# A minibinder on the surface of dCMP deaminase

The surface covered by this binder combined helices, strands and loops, with hydrophobic and aromatic side chains lying among charged ones. It belonged to dCMP deaminase, the enzyme that converts dCMP to dUMP. Every structure and binding effect described here was computed, not measured.

Target sequence: MYMRIAHIAAERSYARRLKVGCVIVKNHSIISFGWNGMPTGYDNCCEMEVNGETVTRPEVQHAELNAIAKLAENGYSSKGASIFITHSPCIHCALLIQKCGITEVFYHELYRSEDGLNFLKRAGIRVEQL

Starting binder, with 64 residues and three helices: QPFSPKDIELAQAIYEANKENSSSEVSEEEREEAIEAILEAIRYYADNGSISALKRFRRILKLR

Predicted complex (target, then binder):
Amino acid sequence: MYMRIAHIAAERSYARRLKVGCVIVKNHSIISFGWNGMPTGYDNCCEMEVNGETVTRPEVQHAELNAIAKLAENGYSSKGASIFITHSPCIHCALLIQKCGITEVFYHELYRSEDGLNFLKRAGIRVEQL
Amino acid sequence: QPFSPKDIELAQAIYEANKENSSSEVSEEEREEAIEAILEAIRYYADNGSISALKRFRRILKLR
Repeated sequence: MYMRIAHIAAERSYARRLKVGCVIVKNHSIISFGWNGMPTGYDNCCEMEVNGETVTRPEVQHAELNAIAKLAENGYSSKGASIFITHSPCIHCALLIQKCGITEVFYHELYRSEDGLNFLKRAGIRVEQL
Repeated sequence: QPFSPKDIELAQAIYEANKENSSSEVSEEEREEAIEAILEAIRYYADNGSISALKRFRRILKLR
């Protein structure tokens, strides 16, 4: 159920290379959600051309960052929460997930690298592919 | 300002998922208010706005 909702959220992304969505769940309730996208004041194009290759622009905000930042902005704690992500988190998002007290990470597709997943496992966080 | 079908689908899915933890009957009017609150949160996330609507949604459903 929650992973399906994360995929619905991913469809709000304007990214053409990869649409990522997530939901954060605590006490059986969705307390936040997010998708990858550009910051306020930027156009919605998440890609640029570098040497004839399409790459993700560095200003793109990750789904996990958006969901966690909204909790912090609104004074909600993610301690003890679970996060459901359509794609495996990168190392930077994994560090954030751990520092915010999230104890369970569920992902659907492995994307690029296992570095984030390996960090989460070493940190004692439950990691499962759904 | 109309909401897209994708926004409506997401708001309804969030509402239904969180309703499962409610112990109270919810009137049609309360349900409409909760869904509208979630829709406003979705619009604000697209514009990097506040998520105060999610707090109102949870309060209406008496969720923790």

Each candidate introduced one or more swaps into the incumbent, the best binder so far. Residues belong to the binder unless identified as the target's.

## Helices 1 and 3

The p.Glu9Lys/p.Ile51Leu candidate's predicted engagement with the target remained about steady, and the starting design stayed the incumbent. On helix 1, Lys9 kept the packing against target Ile8 and added a salt bridge to target Glu11. On helix 3, Leu51 still met target Asn74 but lost target Lys70. The changes may have offset each other, or both mattered little.

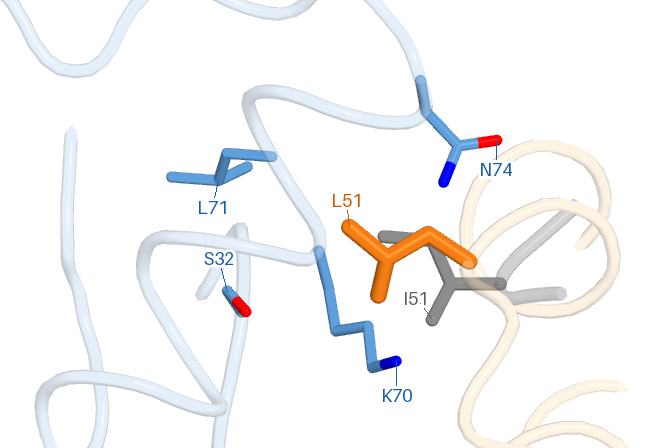
The p.Ile51Leu swap near target Lys70 and Asn74, with the old side chain gray, the new one orange and target residues blue. Throughout, dashed lines are the polar contacts of just the one model drawn; the discussion ignores those that don't recur across predictions.

## Helices 1 and 2 around target Trp35

Predicted binding improved after p.Tyr45Asn, which became the incumbent. On helix 2, tyrosine had rested against target Phe33, Trp35 and Lys70. Asparagine kept the tryptophan contact and hydrogen-bonded to the lysine, while Ala41 picked up target Phe33. A small amide probably suited the lysine's charged tip better than a bulky ring did.

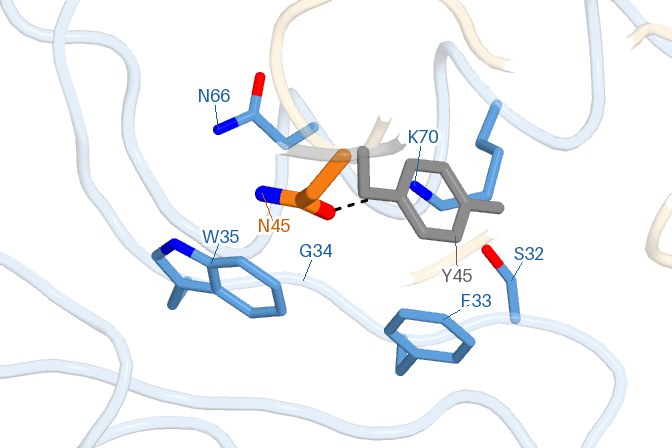
The p.Tyr45Asn swap beside target Phe33, Trp35 and Lys70.

Against the incumbent, p.Leu10Trp was predicted to make a far poorer binder. Leu10, on helix 1, had fitted against target Ile8 and Ala9, whereas this candidate could not be placed reliably. The indole was probably too large for that space.

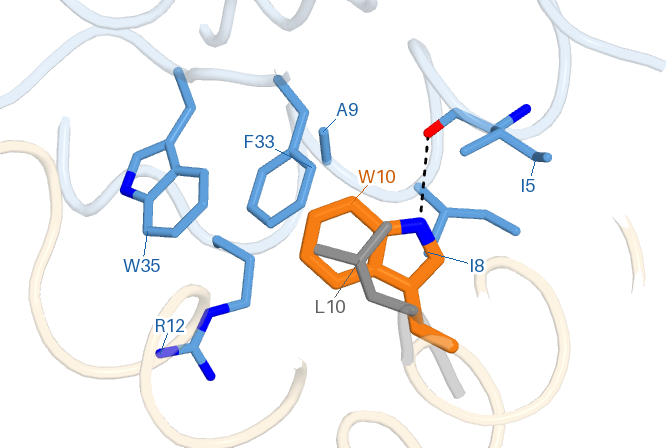
The p.Leu10Trp swap near target Ile8, Ala9 and Trp35.

Candidate p.Lys6Ala/p.Asn18Leu/p.Asn45Phe/p.Lys55Met was modelled as a severely compromised binder. Its position was uncertain. Lys6 had grazed the target and Lys55 had touched target Tyr76, while Asn18 and Asn45 had hydrogen-bonded to the target's Ile30 backbone and Lys70, respectively. Losing those amides was a plausible cause, though no swap was isolated.

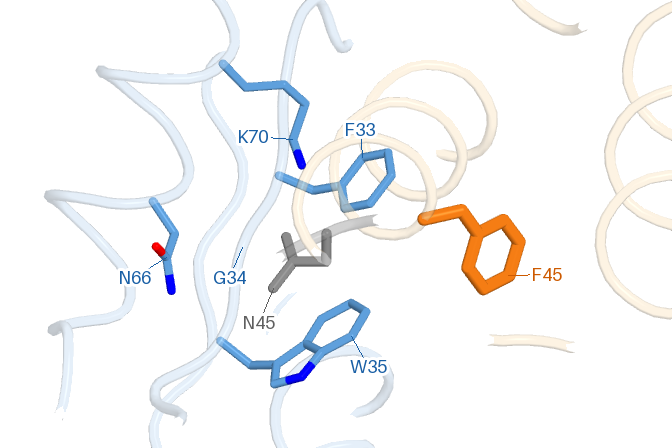
The p.Asn45Phe swap, overlaid on the earlier design's pose, near target Trp35 and Lys70.

## Along helix 1 and across to helix 3

Predicted engagement faded with p.Asp7Glu/p.Leu54Gln. Asp7, on helix 1, had formed a salt bridge with target Arg12, and Leu54, on helix 3, had leaned on target Lys70. Without a dependable model of the new complex, contacts could not explain the decline.

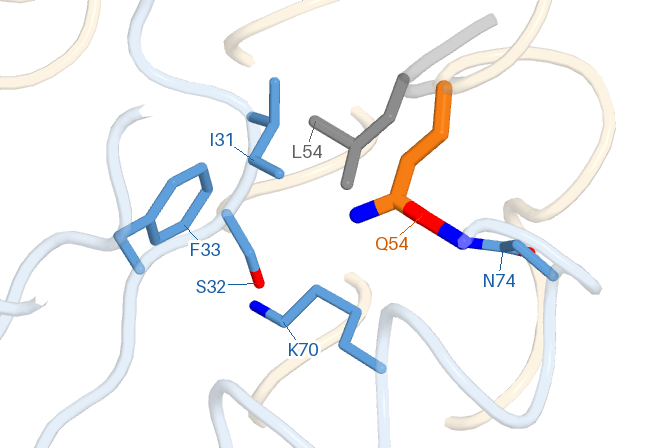
The p.Leu54Gln swap near target Ile31, Lys70 and Asn74.

Computed binding deteriorated after p.Ala13Glu/p.Lys55Arg/p.Phe57Lys/p.Arg64Gly. Glu13 kept alanine's contact with target Ile5, reached target Ile8 and formed a salt bridge with target Arg4. However, the binder shifted: positions 55 and 58 left target Tyr76, and Leu54 left target Lys70. The gain on helix 1 apparently could not repay the losses on helix 3.

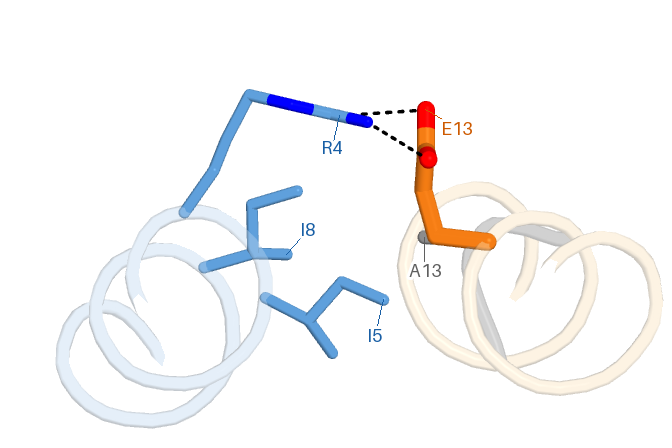
The p.Ala13Glu swap beside target Arg4, Ile5 and Ile8.

Compared with the incumbent, p.Asn18Leu/p.Ser50His/p.Ile51His was predicted to give a much poorer binder. No trustworthy arrangement emerged. Loop residue Ser50 and neighbouring Ile51 had offered little contact, so suspicion fell on position 18 in helix 1, where a leucine side chain could not hydrogen-bond to the target's Ile30 backbone.

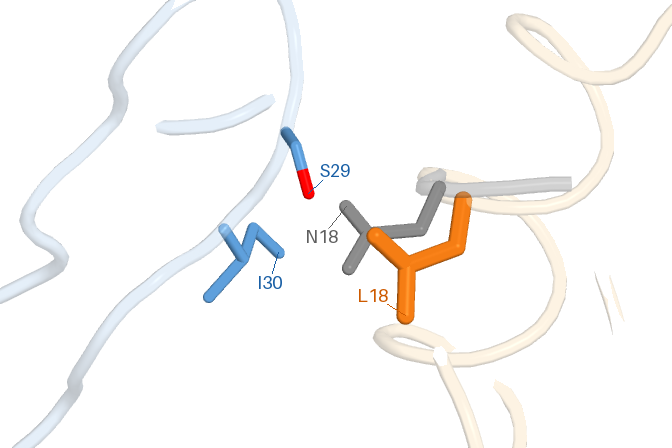
The p.Asn18Leu swap beside target Ser29 and Ile30.

## The C-terminal tail

Candidate p.Arg64Leu behaved in prediction as roughly the incumbent's equal and was not kept. The terminal arginine had only brushed target Asn27 and Tyr76, and leucine found no lasting partner, suggesting that little depended on this side chain.

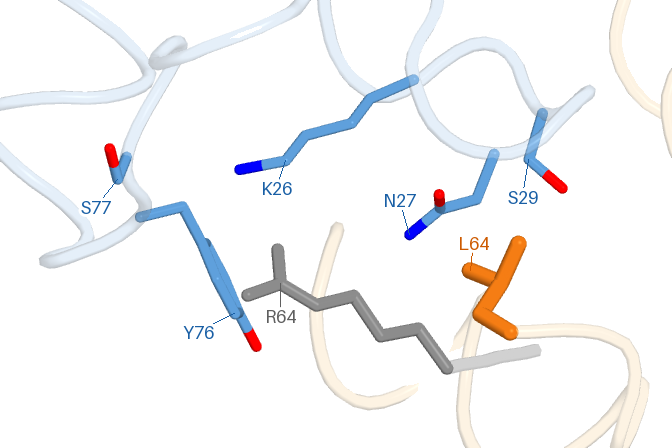
The p.Arg64Leu swap near target Asn27 and Tyr76.

## The target's first helix and strands

Predicted engagement weakened with p.Leu10Met/p.Asn18Ile/p.Ala46Gly. The new contacts could not be established. Altered packing at target Ile8 and Ala9, loss of the Asn18 hydrogen bond, or a flexible glycine in helix 2 could each have contributed.

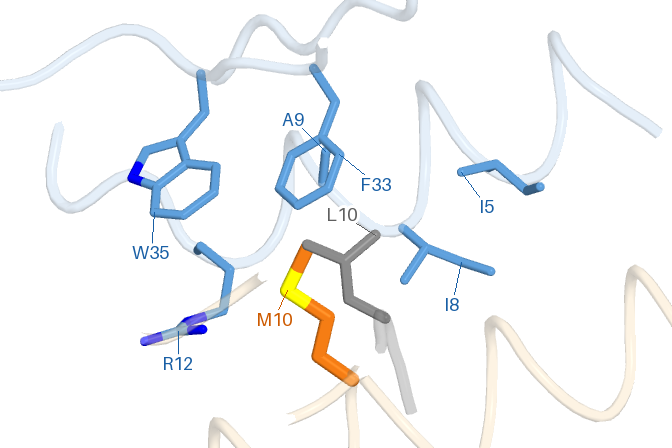
The p.Leu10Met swap near target Ile8, Ala9 and Phe33.

Modelled binding improved after p.Asp7Ala/p.Ala17Val/p.Ala41Met/p.Leu54Gln, and all four swaps were carried forward. Val17 packed against target Met1, Tyr2, Ile5 and Ile30, a hydrophobic patch that alanine had scarcely reached. Met41 stayed on target Phe33 and hydrogen-bonded through its backbone to target Lys70. Gln54 exchanged packing on that lysine for a hydrogen bond to the lysine's backbone, and met target Asn74 and Tyr76. Ala7 surrendered the salt bridge to target Arg12, which bonded to Ser4 instead. Fuller packing plausibly helped, but no single swap could claim the gain.

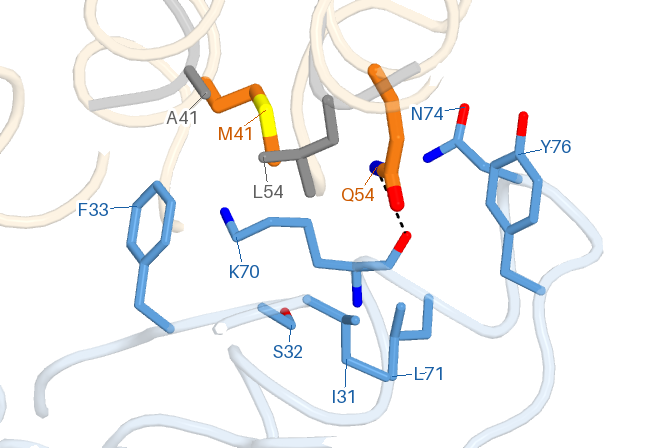
The p.Leu54Gln/p.Ala41Met swaps near target Phe33, Lys70 and Tyr76.

## From helix 2 through the loop to helix 3

Against this incumbent, p.Glu20Tyr/p.Ile42Val was predicted to leave a poorer binder. Position 20 made little contact in either form. Ile42 had spanned target Phe33 and Trp35, but the shorter valine lost the tryptophan, and Gln54 lost its bond to target Lys70. New backbone hydrogen bonds, including one from Val42 to target Arg12, apparently did not compensate.

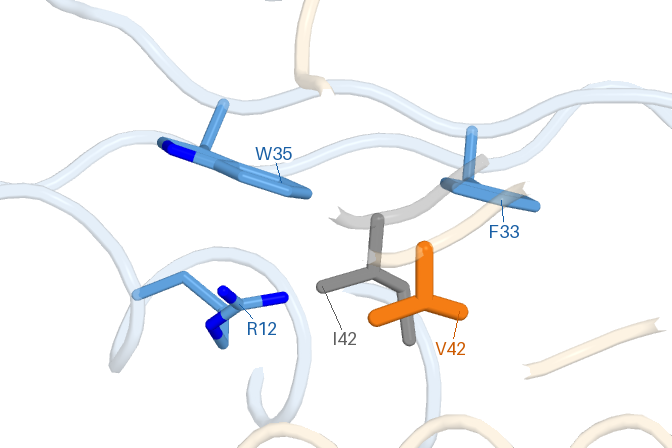
The p.Ile42Val swap beside target Arg12, Phe33 and Trp35.

Candidate p.Ala46Ser/p.Arg58Leu was computed to be a compromised binder. Ser46 lost alanine's packing on target Pro39, while Leu58 still reached target Tyr76. Asn48 and Gln54 both lost contacts with target Lys70, which may have outweighed gains elsewhere, including a restored Asn45 bond to that lysine.

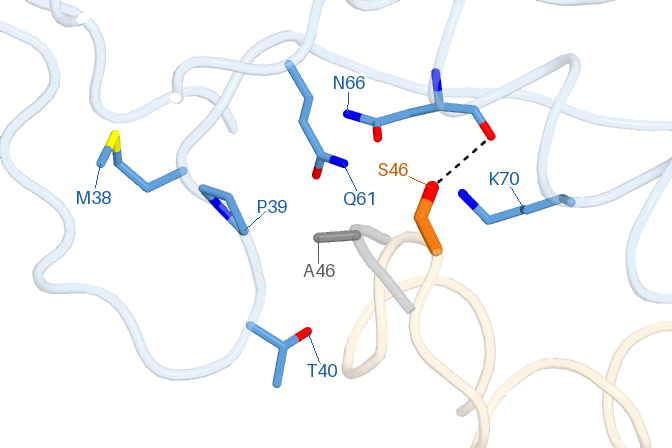
The p.Ala46Ser swap near target Pro39, Asn66 and Lys70.

Predicted engagement intensified with p.Asp47Gly/p.Asn48Lys/p.Gln54Met, the next incumbent. In the loop, Gly47 gave up a hydrogen bond to target Thr40, and Lys48 reduced a hydrogen-bond network to packing on target Glu73. Met54 lost glutamine's hydrogen bond but lay against target Lys70, Leu71, Asn74 and Tyr76. Broader packing, or a more positive loop near the target's glutamate, may have repaid the lost bonds.

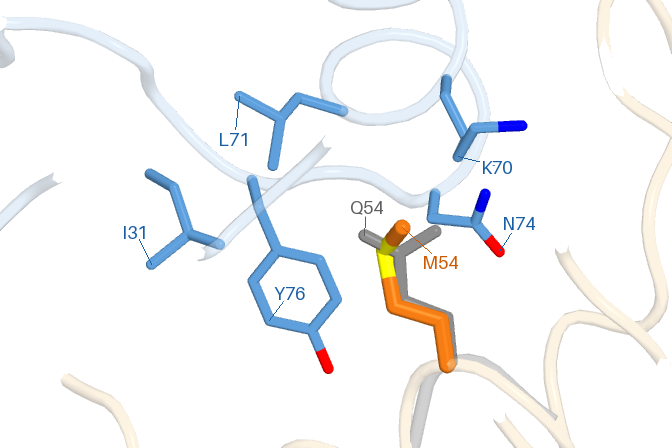
The p.Gln54Met swap among target Lys70, Leu71, Asn74 and Tyr76.

Computed binding deteriorated sharply after p.Ala7Glu/p.Ile42Trp/p.Ile51Thr. Glu7 formed a salt bridge with target Arg12, Trp42 added contacts with target Ala9 and Arg12, and position 51 remained marginal. Meanwhile, Ser4 lost its bond to that arginine and Glu9 left target Ile8. Crowding by tryptophan was conceivable, but the contacts did not readily explain so large a fall.

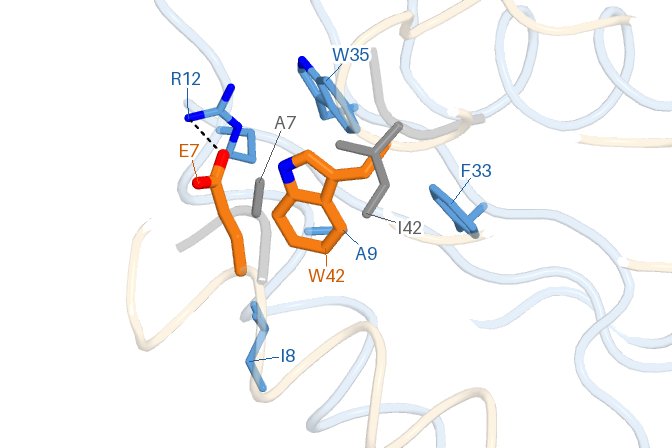
The p.Ile42Trp/p.Ala7Glu swaps near target Arg12, Phe33 and Trp35.

## Helix 3 beside target Tyr76

Relative to the incumbent, p.Lys55Trp was predicted to yield a poorer binder. Lysine had skimmed target Tyr76; tryptophan packed against it and hydrogen-bonded to the target's Asn74 backbone. Yet Met41 lost its bond to target Lys70, suggesting that accommodating the ring carried a cost elsewhere.

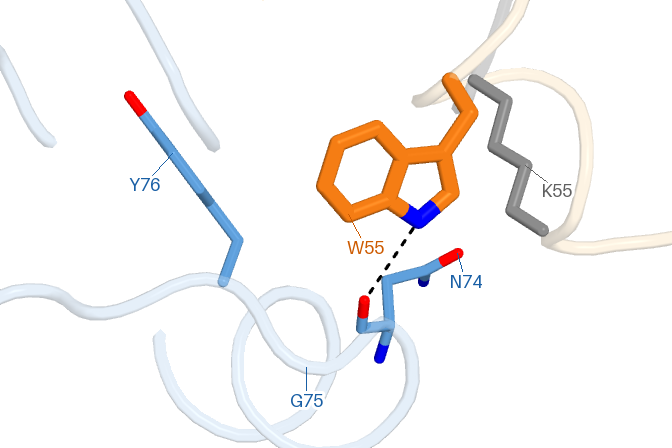
The p.Lys55Trp swap beside target Asn74, Gly75 and Tyr76.

Candidate p.Phe3Tyr/p.Met54Gln was modelled as an improved binder and became the incumbent. Neither ring at position 3, in the N-terminal loop, held a steady target contact. Gln54 regained its bond to the target's Lys70 backbone. Although Met41 lost its bond to that lysine, Asn45 gained one, and Tyr44 packed against it while bonding to target Glu73. This polar network may explain the gain. Both directions of the glutamine–methionine exchange had now accompanied improvements, so the other swaps probably mattered.

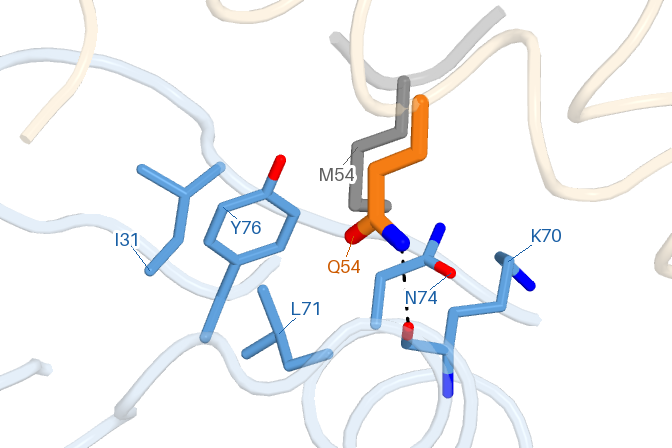
The p.Met54Gln swap near target Lys70, Leu71 and Tyr76.

Predicted engagement faded greatly with p.Arg58Leu/p.Arg64Gln. Leu58 kept target Tyr76 and added target Ile31, while Gln64 lost the arginine's faint contacts. Leu63 left target Ile31, and Gln54 lost its bond to target Lys70. Both Leu58 candidates had lost that bond, whereas position 64 had tolerated a swap, making the removal of Arg58 the likelier cause.

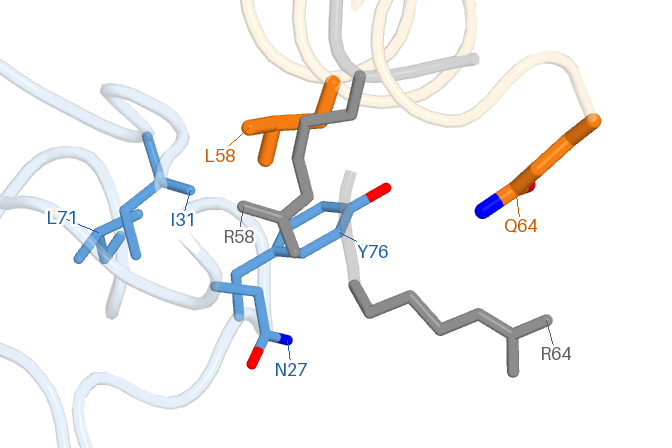
The p.Arg58Leu/p.Arg64Gln swaps near target Asn27, Ile31 and Tyr76.

## The whole interface

The best design was the incumbent established by p.Phe3Tyr/p.Met54Gln. Its accumulated swaps were p.Phe3Tyr/p.Asp7Ala/p.Ala17Val/p.Ala41Met/p.Tyr45Asn/p.Asp47Gly/p.Asn48Lys/p.Leu54Gln. It was predicted to bind far better than the start, with a confidently modelled interface.

Final sequence: QPYSPKAIELAQAIYEVNKENSSSEVSEEEREEAIEAILEMIRYNAGKGSISAQKRFRRILKLR

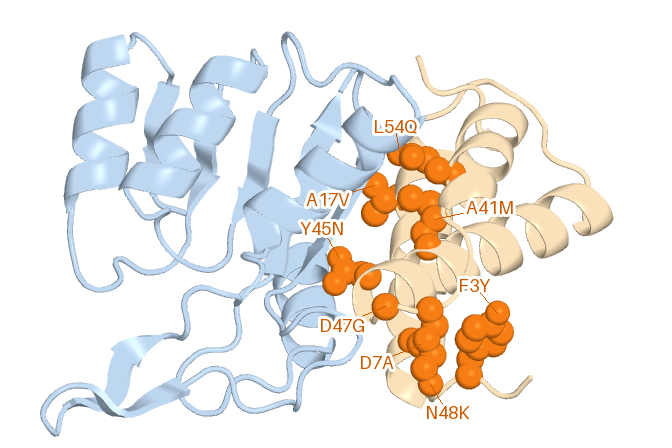
The final complex, with the target pale blue, the binder pale orange and side chains that differ from the start as orange spheres.

The predictions favored moderately sized hydrophobic side chains over the target's first helix and strands: Leu10 against target Ile8 and Ala9, Val17 against target Ile5 and Ile30, and Met41 and Ile42 on target Phe33, with Ile42 also reaching target Trp35. They favored amides where the target offered hydrogen bonds: Asn18 at its Ile30 backbone, Asn45 at its Lys70 and, in the final setting, Gln54 at that lysine's backbone. Arg58 beside target Tyr76 also appeared worth keeping. Among the retained swaps, only p.Tyr45Asn was tested alone.

The predictions disfavored tryptophan at positions 10 and 55, along with combinations that made position 18 hydrophobic, resized Ile42 or put leucine at position 58. Overall, they favored preserving the fit across all three helices over adding a local salt bridge or a larger ring.